The starting design is an antibody Fv directed at a DUF739 family protein from Negativicutes.

Target: MTNSQELEIQLVRKRKSKKALANALCISEMALSNKMKGKSEFKASEISRTATFLDLTRDERDSIFFAC

Starting design: VH: QVQLVESGGGVVRPGRSLRLSCAASGFTDDDNQSNWVRQAPGKGLEWVAYIGDFIGPTYYRDSVKGRFTISRDDSKNTLYLQMNSLRTEDTAVYYCAREGVLELPNGEEVLAMEVWGLGTTVTVSS VL: DIVMTQSPLSLSVTPGEPASISCRSSQSLLLSKDKNFLDWYLQKPGHSPQLLIYLASNRASGVPDRFSGSGSGTEYTLKISRVEAEDVGVYYCMQVRQPPWTFGQGTKLEIK

Folding the sequences together gives this model.
């Protein structure tokens, strides 16, 4: 399950907005909000693009997207 | 035209509480990551607190942790700083600062404290 | 906490002459391989702070070309190519690499 708190921490550390992440994923801000609230899932391509966008380490990526 | 207006400052004795408000107007961007920054008389700038977008993370400088609480009411476009157990060293002008979106030469977007209020003065003296 | 140290703390400049302000951090501000997480602010007398430079070298909107920022890692410089009367105020560097975010002590710029 997605750890949205950890994702938001990475956004803050990298000085990135949720709007900029939504654009990098080619989704709307509403769609991103729904994924962060757990109403829908991040696709594998979206996880990969998030990791690239935020320059995440493997451990950081896994702590966000594969923590359950 | 974007604008931030602080209010709620005043003169109080040590140990008392104040709540500062920062009303935002003219913003069309939903990104509302915000900070409180203070400046003691004749001194430099000091970052106090941060609140992220939505129910995002909060951060505080160590000297205010447990005493100050940053919060936001998105329906009113208003940022708050609840200041409890005030000390004389909390005497300062308090600014709110909202992060704006800025571009790098490659088109990448980043955040920085682009919009500042005029400040509200808090004086804590016995 | 990352400590930010500015020098000089005070600077008196003849109009038309260049000025240079240094900022040193106790830890590297380099993050994401190529970004230096340092911003510069100017506080003119009686005014709120205003953003001048973000991420070490990028001018904020409306900031004149005579302002430039450079540096990497732990050493950063703000330069004014030709100082004007409107440039009077206190200049602050700020690390934005990690919380708690911290400012330098400030550099007061005055006109001779």

All structures and outcomes here are model predictions, not experimental results. Binder residues are marked HC (heavy chain) or LC (light chain) and numbered sequentially along each chain; unmarked residues belong to the target.

HC Leu111 lies along the target's Arg15–Ser17 loop, where HC Glu99 pairs with Arg15 and HC Glu108 with Lys16. CDR-H2 meets the helix bearing Glu8 and Val12, and CDR-L1 covers Lys14. HC Asp30 and HC Asp31 sit near the similarly charged Glu29. Each mutant is compared with the baseline, the best design so far.

## Mutant 1

HC Asp30 faces Glu29, and HC Val110 grazes Arg15 and Lys16. Do HC D30S and HC V110I improve complementarity at the interface?

Prediction: Yes, modelled binding improves, and this becomes the baseline. HC Ser30 hydrogen-bonds to Glu29, and HC Ile110 rests against Arg15. Less repulsion, fuller packing or both may explain the gain.

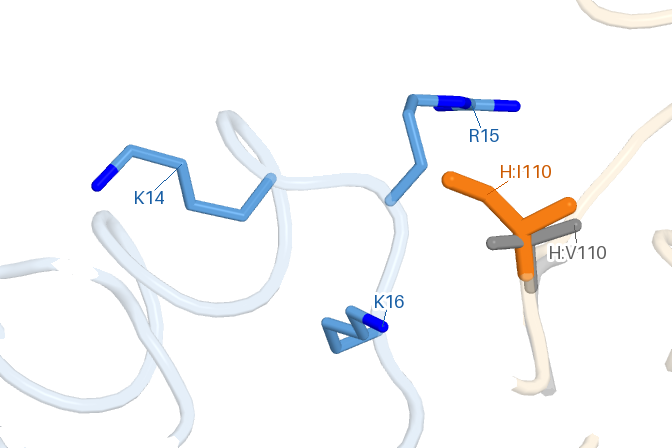
HC V110I beside Lys14, Arg15 and Lys16, with the old side chain gray, the new one orange and target residues blue. Throughout, dashed lines are the polar contacts of just the one model drawn; some don't hold up in repeat predictions, and the text doesn't count them.

## Mutant 2

HC Ser30 bonds to Glu29, LC Leu31 touches Lys14, and LC Arg97 skims Arg13. Do HC S30D, LC L31Q and LC R97L cost any binding?

Prediction: No, binding is expected to hold, and the baseline stays. The Glu29 bond disappears while the light-chain contacts persist, suggesting that this bond is dispensable.

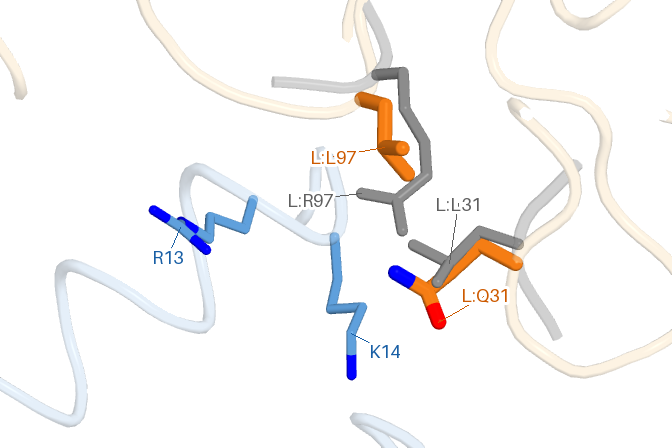
LC L31Q and LC R97L near Arg13 and Lys14.

## Mutant 3

HC Tyr50 meets Val12, and LC Phe37 covers Lys14 and Arg15. Do HC Y50W and LC F37W reduce affinity?

Prediction: Yes, computed affinity falls. Both tryptophans keep those partners, but HC Pro57 leaves Val12 and LC Ser32 loses a hydrogen bond to Asp55. The larger rings may displace their neighbours.

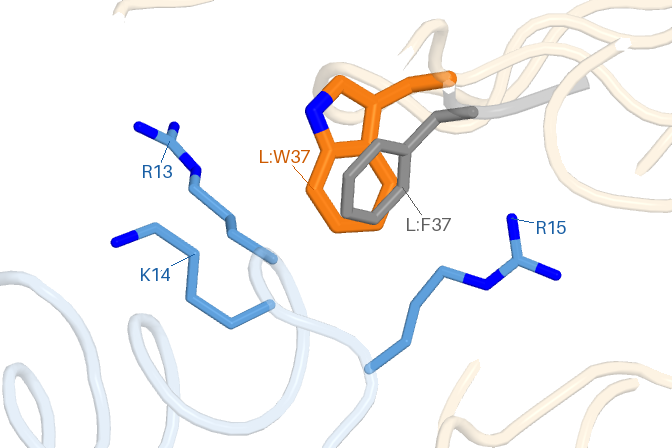
LC F37W beside Arg13, Lys14 and Arg15.

## Mutant 4

HC Asp31 hydrogen-bonds to Ser17, HC Phe54 contacts Lys18 and Lys37, and HC Tyr59 brushes Ile9 and Val12. Do HC D31G, HC F54L and HC Y59W push affinity up or down?

Prediction: Down, in the model. HC Trp59 packs against Ile9 and Val12, and HC Leu54 against Lys18 and Ser33, but HC Gly31 makes no lasting contact. Losing the hydrogen bond and the phenyl ring may outweigh the new packing.

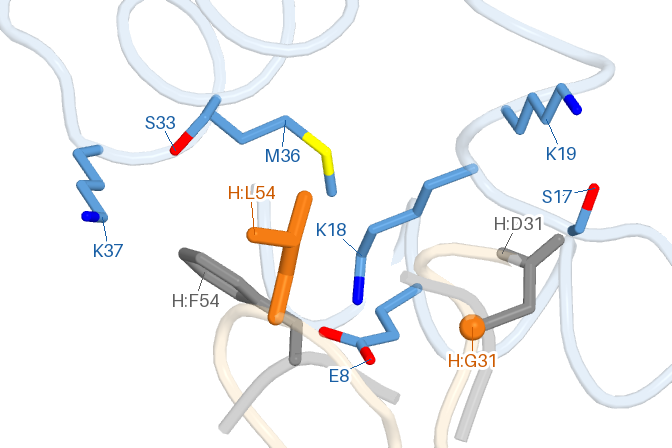
HC F54L and HC D31G with Ser17, Lys18, Ser33 and Lys37.

## Mutant 5

HC Asp53 grazes Glu8 and Lys18, HC Ile110 contacts Arg15, and LC Leu31 meets Lys14. Do HC D53K, HC I110E and LC L31W improve complementarity?

Prediction: No, predicted binding worsens sharply. The binder cannot be placed reliably, so no contacts are available to explain the drop.

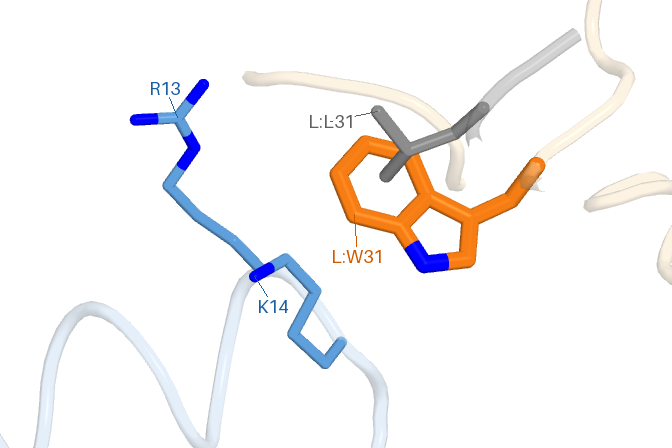
LC L31W near Arg13 and Lys14.

## Mutant 6

HC Asp29 only just reaches Lys19, as HC Gly56 does Glu8. Do HC D29Y and HC G56P cost any binding?

Prediction: Yes, modelled binding weakens. Neither new residue holds a contact, HC Ser30 loses Glu29, and HC Pro57 loses Val12. Consecutive prolines may constrain CDR-H2 unfavorably.

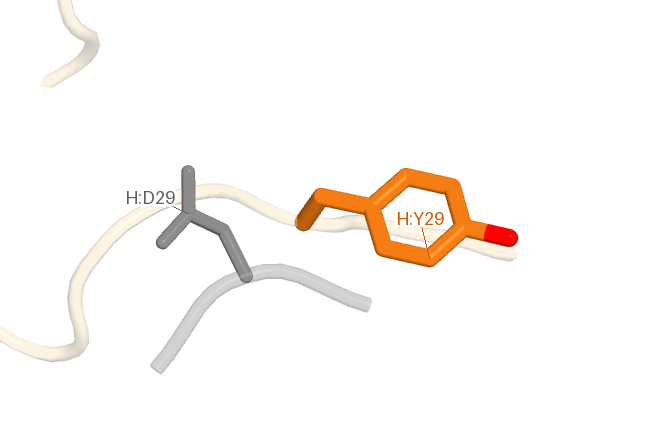
HC D29Y, with the old binder overlaid on the new pose and no target residue near enough to draw.

## Mutant 7

HC Tyr50 touches Val12, HC Pro57 spans Glu8, Ile9 and Val12, and HC Leu111 lines Arg15–Ser17. Do HC Y50W, HC P57L and HC L111E reduce affinity?

Prediction: Yes, computed affinity drops steeply. HC Trp50 keeps Val12, but HC Leu57 does not. HC Glu111 retains backbone bonding to Arg15 yet stops packing against it, suggesting that nonpolar contact matters more here than opposite charge.

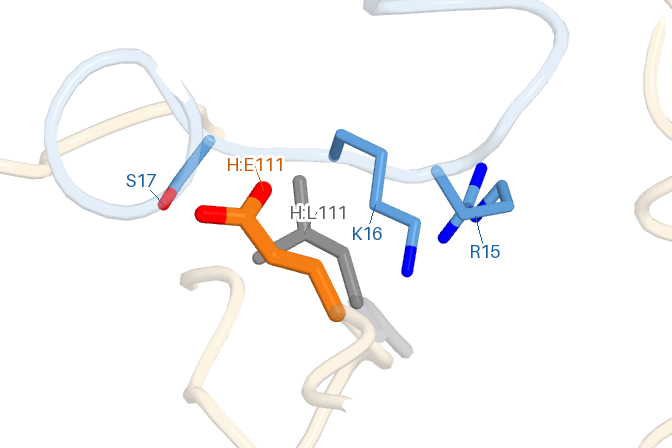
HC L111E along Arg15, Lys16 and Ser17.

## Mutant 8

HC Gly56 skims Glu8, and HC Glu108 forms a salt bridge with Lys16. Would you expect HC G56H and HC E108Y to push affinity up or down?

Prediction: Down, as modelled. HC His56 still hardly reaches Glu8, while HC Tyr108 lies against Lys16. That packing may be a poor substitute for the charge pair.

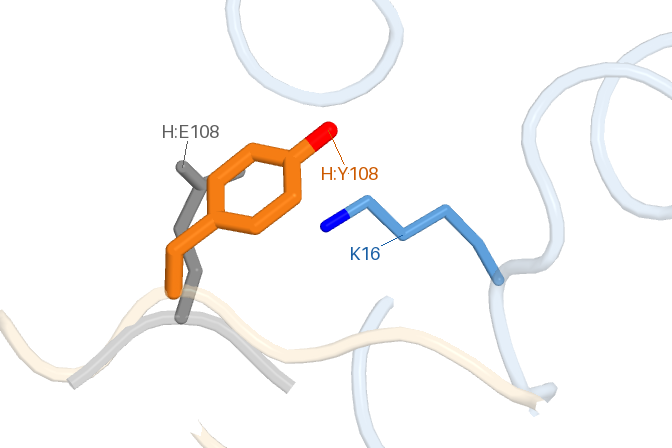
HC E108Y beside Lys16.

## Mutant 9

HC Ile110 and HC Leu111 both press on Arg15, the latter also on Lys16 and Ser17. Do HC I110E and HC L111F improve the fit?

Prediction: No, expected binding is far worse, with no dependable pose to interpret. Both mutants carrying HC I110E end this way, which casts suspicion on that change without isolating it.

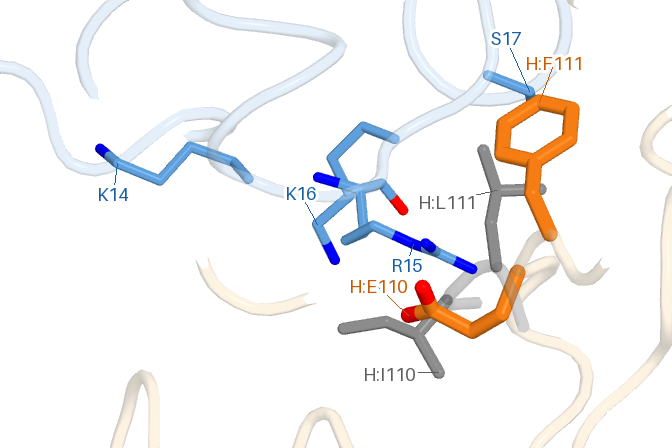
HC L111F and HC I110E with Lys14 through Ser17.

## Mutant 10

HC Gly56 brushes Glu8, while HC Pro57 covers Glu8, Ile9 and Val12. Do HC G56L and HC P57V cost any binding?

Prediction: No, predicted binding improves, and both changes enter the baseline. HC Leu56 packs against Ser4, Gln5 and Glu8, with backbone hydrogen bonds to the last two. HC Val57 adds a backbone bond to Glu8, plausibly because replacing proline frees an amide NH.

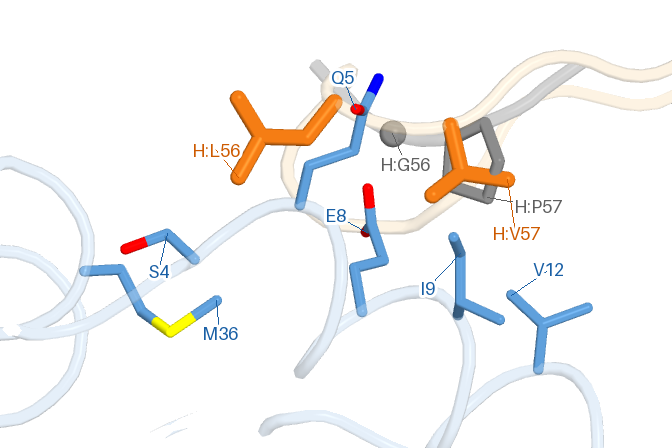
HC P57V and HC G56L against Ser4, Gln5, Glu8 and Ile9.

## Mutant 11

HC Gly52 grazes Glu8, and HC Phe54 now nestles among Glu8, Leu11, Lys18, Leu32 and Met36. Do HC G52S and HC F54L reduce affinity?

Prediction: No, computed affinity is about the same, and the baseline stands. HC Ser52 hydrogen-bonds to Glu8, while HC Leu54 misses Leu11 and Leu32. The gain and loss may cancel.

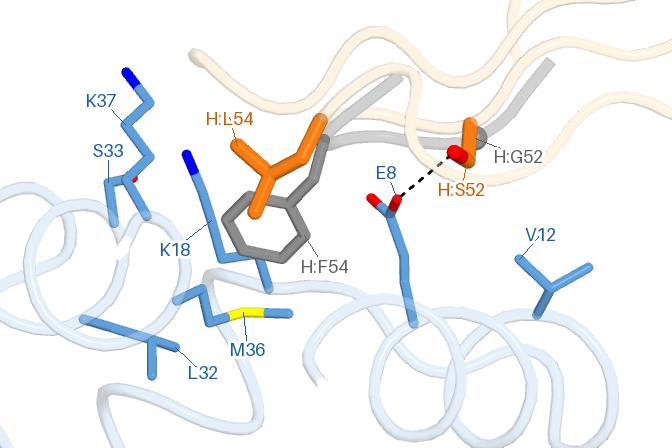
HC F54L and HC G52S with Glu8, Lys18, Leu32 and Met36.

## Mutant 12

HC Gly52 skims Glu8, LC Leu31 touches Lys14, and LC Phe37 meets Lys14 and Arg15. Do HC G52S, LC L31F and LC F37Y push affinity up or down?

Prediction: Up, in the model, and all three join the baseline. HC Ser52 bonds to Glu8, LC Phe31 covers both Arg13 and Lys14, and LC Tyr37 keeps the old partners. HC Asp53 also gains a salt bridge to Lys18. Adding contacts while retaining HC Phe54 probably helps.

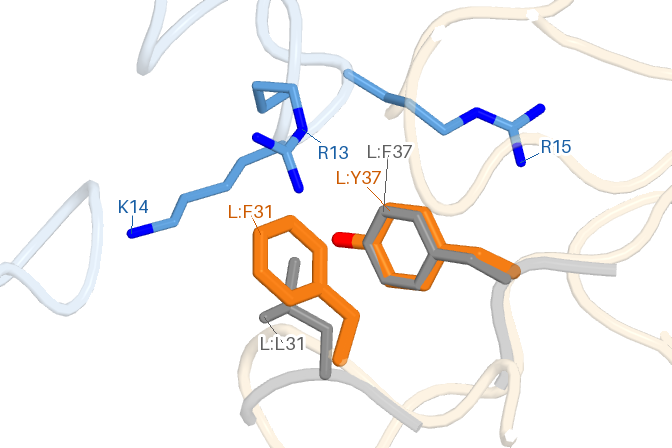
LC F37Y and LC L31F beside Arg13, Lys14 and Arg15.

## Mutant 13

HC Phe54 contacts Glu8, Lys18, Ser33 and Met36, and HC Leu56 covers Ser4, Gln5 and Glu8. Do HC F54L and HC L56G improve complementarity?

Prediction: No, modelled binding worsens. Both keep backbone bonds to Glu8, but HC Leu54 packs only against Ser33 and Met36, and HC Gly56 against nothing. Side-chain coverage appears to matter here.

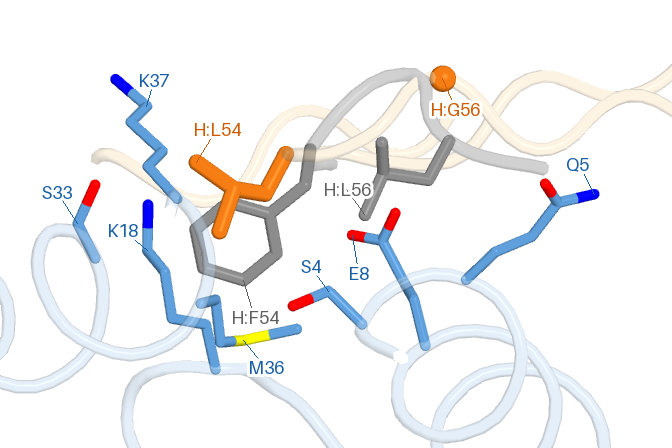
HC F54L and HC L56G with Ser4, Gln5, Glu8, Lys18 and Met36.

## Mutant 14

HC Ser52 bonds to Glu8, and HC Phe54 sits among Glu8, Lys18, Ser33 and Met36. Do HC S52Q and HC F54N cost any binding?

Prediction: Yes, predicted binding declines. Both new residues hydrogen-bond to Glu8, and HC Gln52 reaches Val12, but HC Asn54 packs only against Lys18. A small amide probably cannot fill the ring's space.

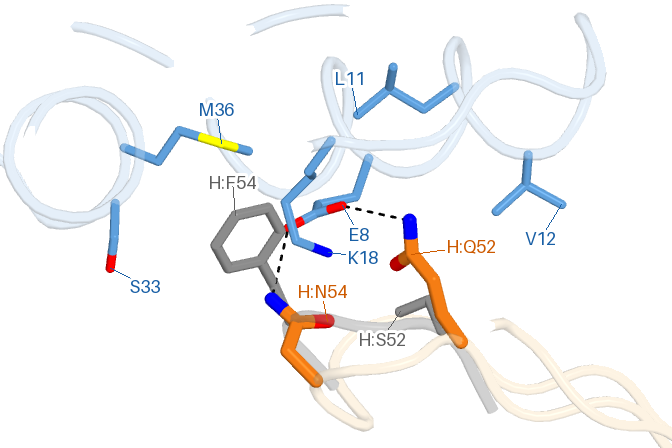
HC F54N and HC S52Q with Glu8, Val12, Lys18 and Met36.

## Mutant 15

HC Asp31 contacts Ser17 and Lys18 near Glu29, HC Phe54 bridges Glu8 and Met36, and HC Ala112 grazes Arg15. Do HC D31Q, HC F54Y and HC A112Y reduce affinity?

Prediction: No, expected affinity is roughly level, and the baseline stays. HC Tyr54 preserves the ring's contacts, while HC Gln31 and HC Tyr112 touch the target only lightly. The conserved packing may explain this, although HC Glu108 loses its salt bridge.

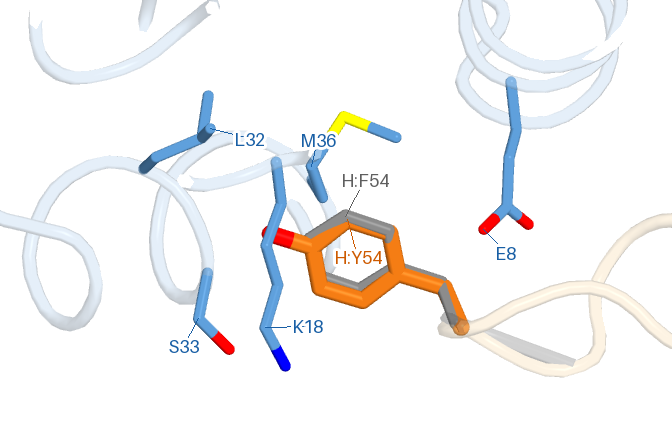
HC F54Y among Glu8, Lys18, Ser33 and Met36.

## Mutant 16

HC Ser30 bonds to Glu29, LC Asp39 pairs with Arg15, and LC Arg97 makes a backbone bond to Arg13 despite their shared charge. Do HC S30Y, LC D39Q and LC R97E push affinity up or down?

Prediction: Neither direction, the model suggests, so the baseline remains. LC Glu97 gains a salt bridge to Arg13, perhaps offsetting the lost Arg15 bridge and Glu29 bond.

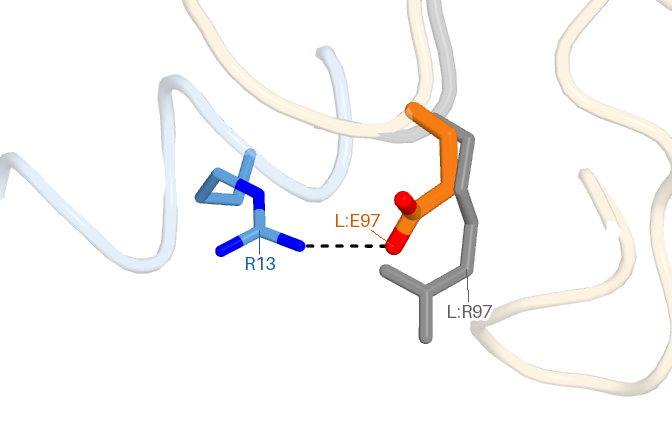
LC R97E beside Arg13.

## Mutant 17

HC Leu56 lies across Ser4, Gln5 and Glu8, and LC Ser32 touches Lys14. Do HC L56Y and LC S32D improve the fit?

Prediction: No, computed binding worsens. HC Tyr56 merely skims Glu8, suggesting that a ring fits poorly there. LC Asp32 forms a salt bridge with Lys16 but may be repelled by nearby Asp55.

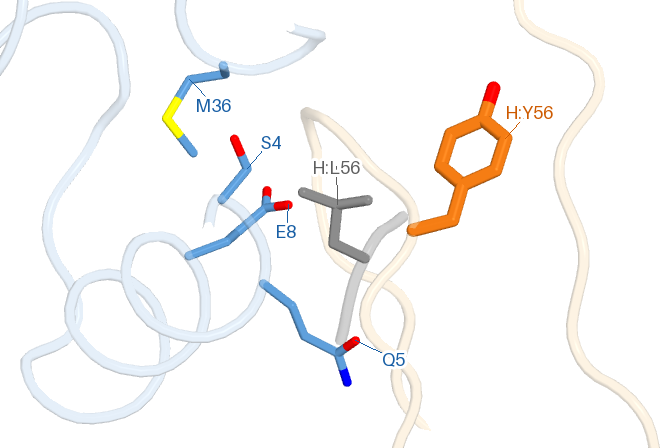
HC L56Y with Ser4, Gln5, Glu8 and Met36.

## The resulting design

Mutant 12 is the best overall and is predicted to bind far better than the start, with a confidently modelled interface. It carries HC D30S, G52S, G56L, P57V and V110I, plus LC L31F and F37Y.

Final design: VH: QVQLVESGGGVVRPGRSLRLSCAASGFTDSDNQSNWVRQAPGKGLEWVAYISDFILVTYYRDSVKGRFTISRDDSKNTLYLQMNSLRTEDTAVYYCAREGVLELPNGEEILAMEVWGLGTTVTVSS VL: DIVMTQSPLSLSVTPGEPASISCRSSQSLLFSKDKNYLDWYLQKPGHSPQLLIYLASNRASGVPDRFSGSGSGTEYTLKISRVEAEDVGVYYCMQVRQPPWTFGQGTKLEIK

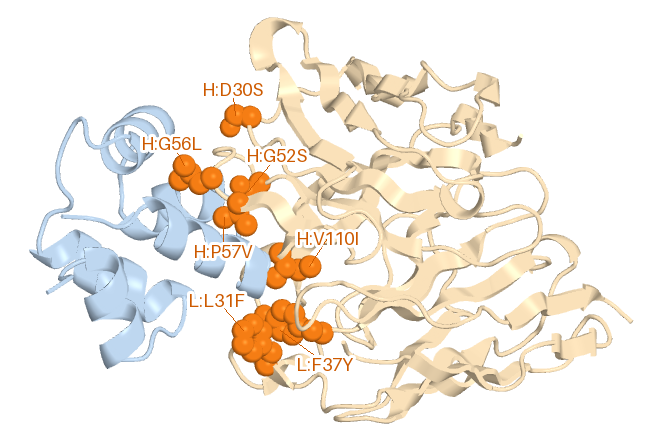
The whole final complex, with the target pale blue, the binder pale orange and side chains that differ from the start as orange spheres.

## What this target wants

Every mutant combines changes, so preferences at single positions are inferences.

Along the Ser4–Val12 helix, the predictions favor a small hydrogen-bond donor at HC 52, leucine at HC 56 and valine at HC 57, which surround Glu8 with packing and hydrogen bonds. They favor an aromatic ring at HC 54 to reach Lys18, Ser33 and Met36.

Along the basic Arg13–Lys16 stretch, they favor aliphatic residues at HC 110 and HC 111 and single aromatic rings at LC 31 and LC 37, suited to the long carbon stems of lysine and arginine. HC Glu108 and LC Asp39 add salt bridges, while HC 30 and LC 97 appear tolerant.

The predictions disfavor mutants with glutamate at HC 110 or HC 111, despite the nearby positive charge. They also argue against tryptophan at HC 50, LC 31 or LC 37, asparagine at HC 54, and glycine, proline or an aromatic ring at HC 56.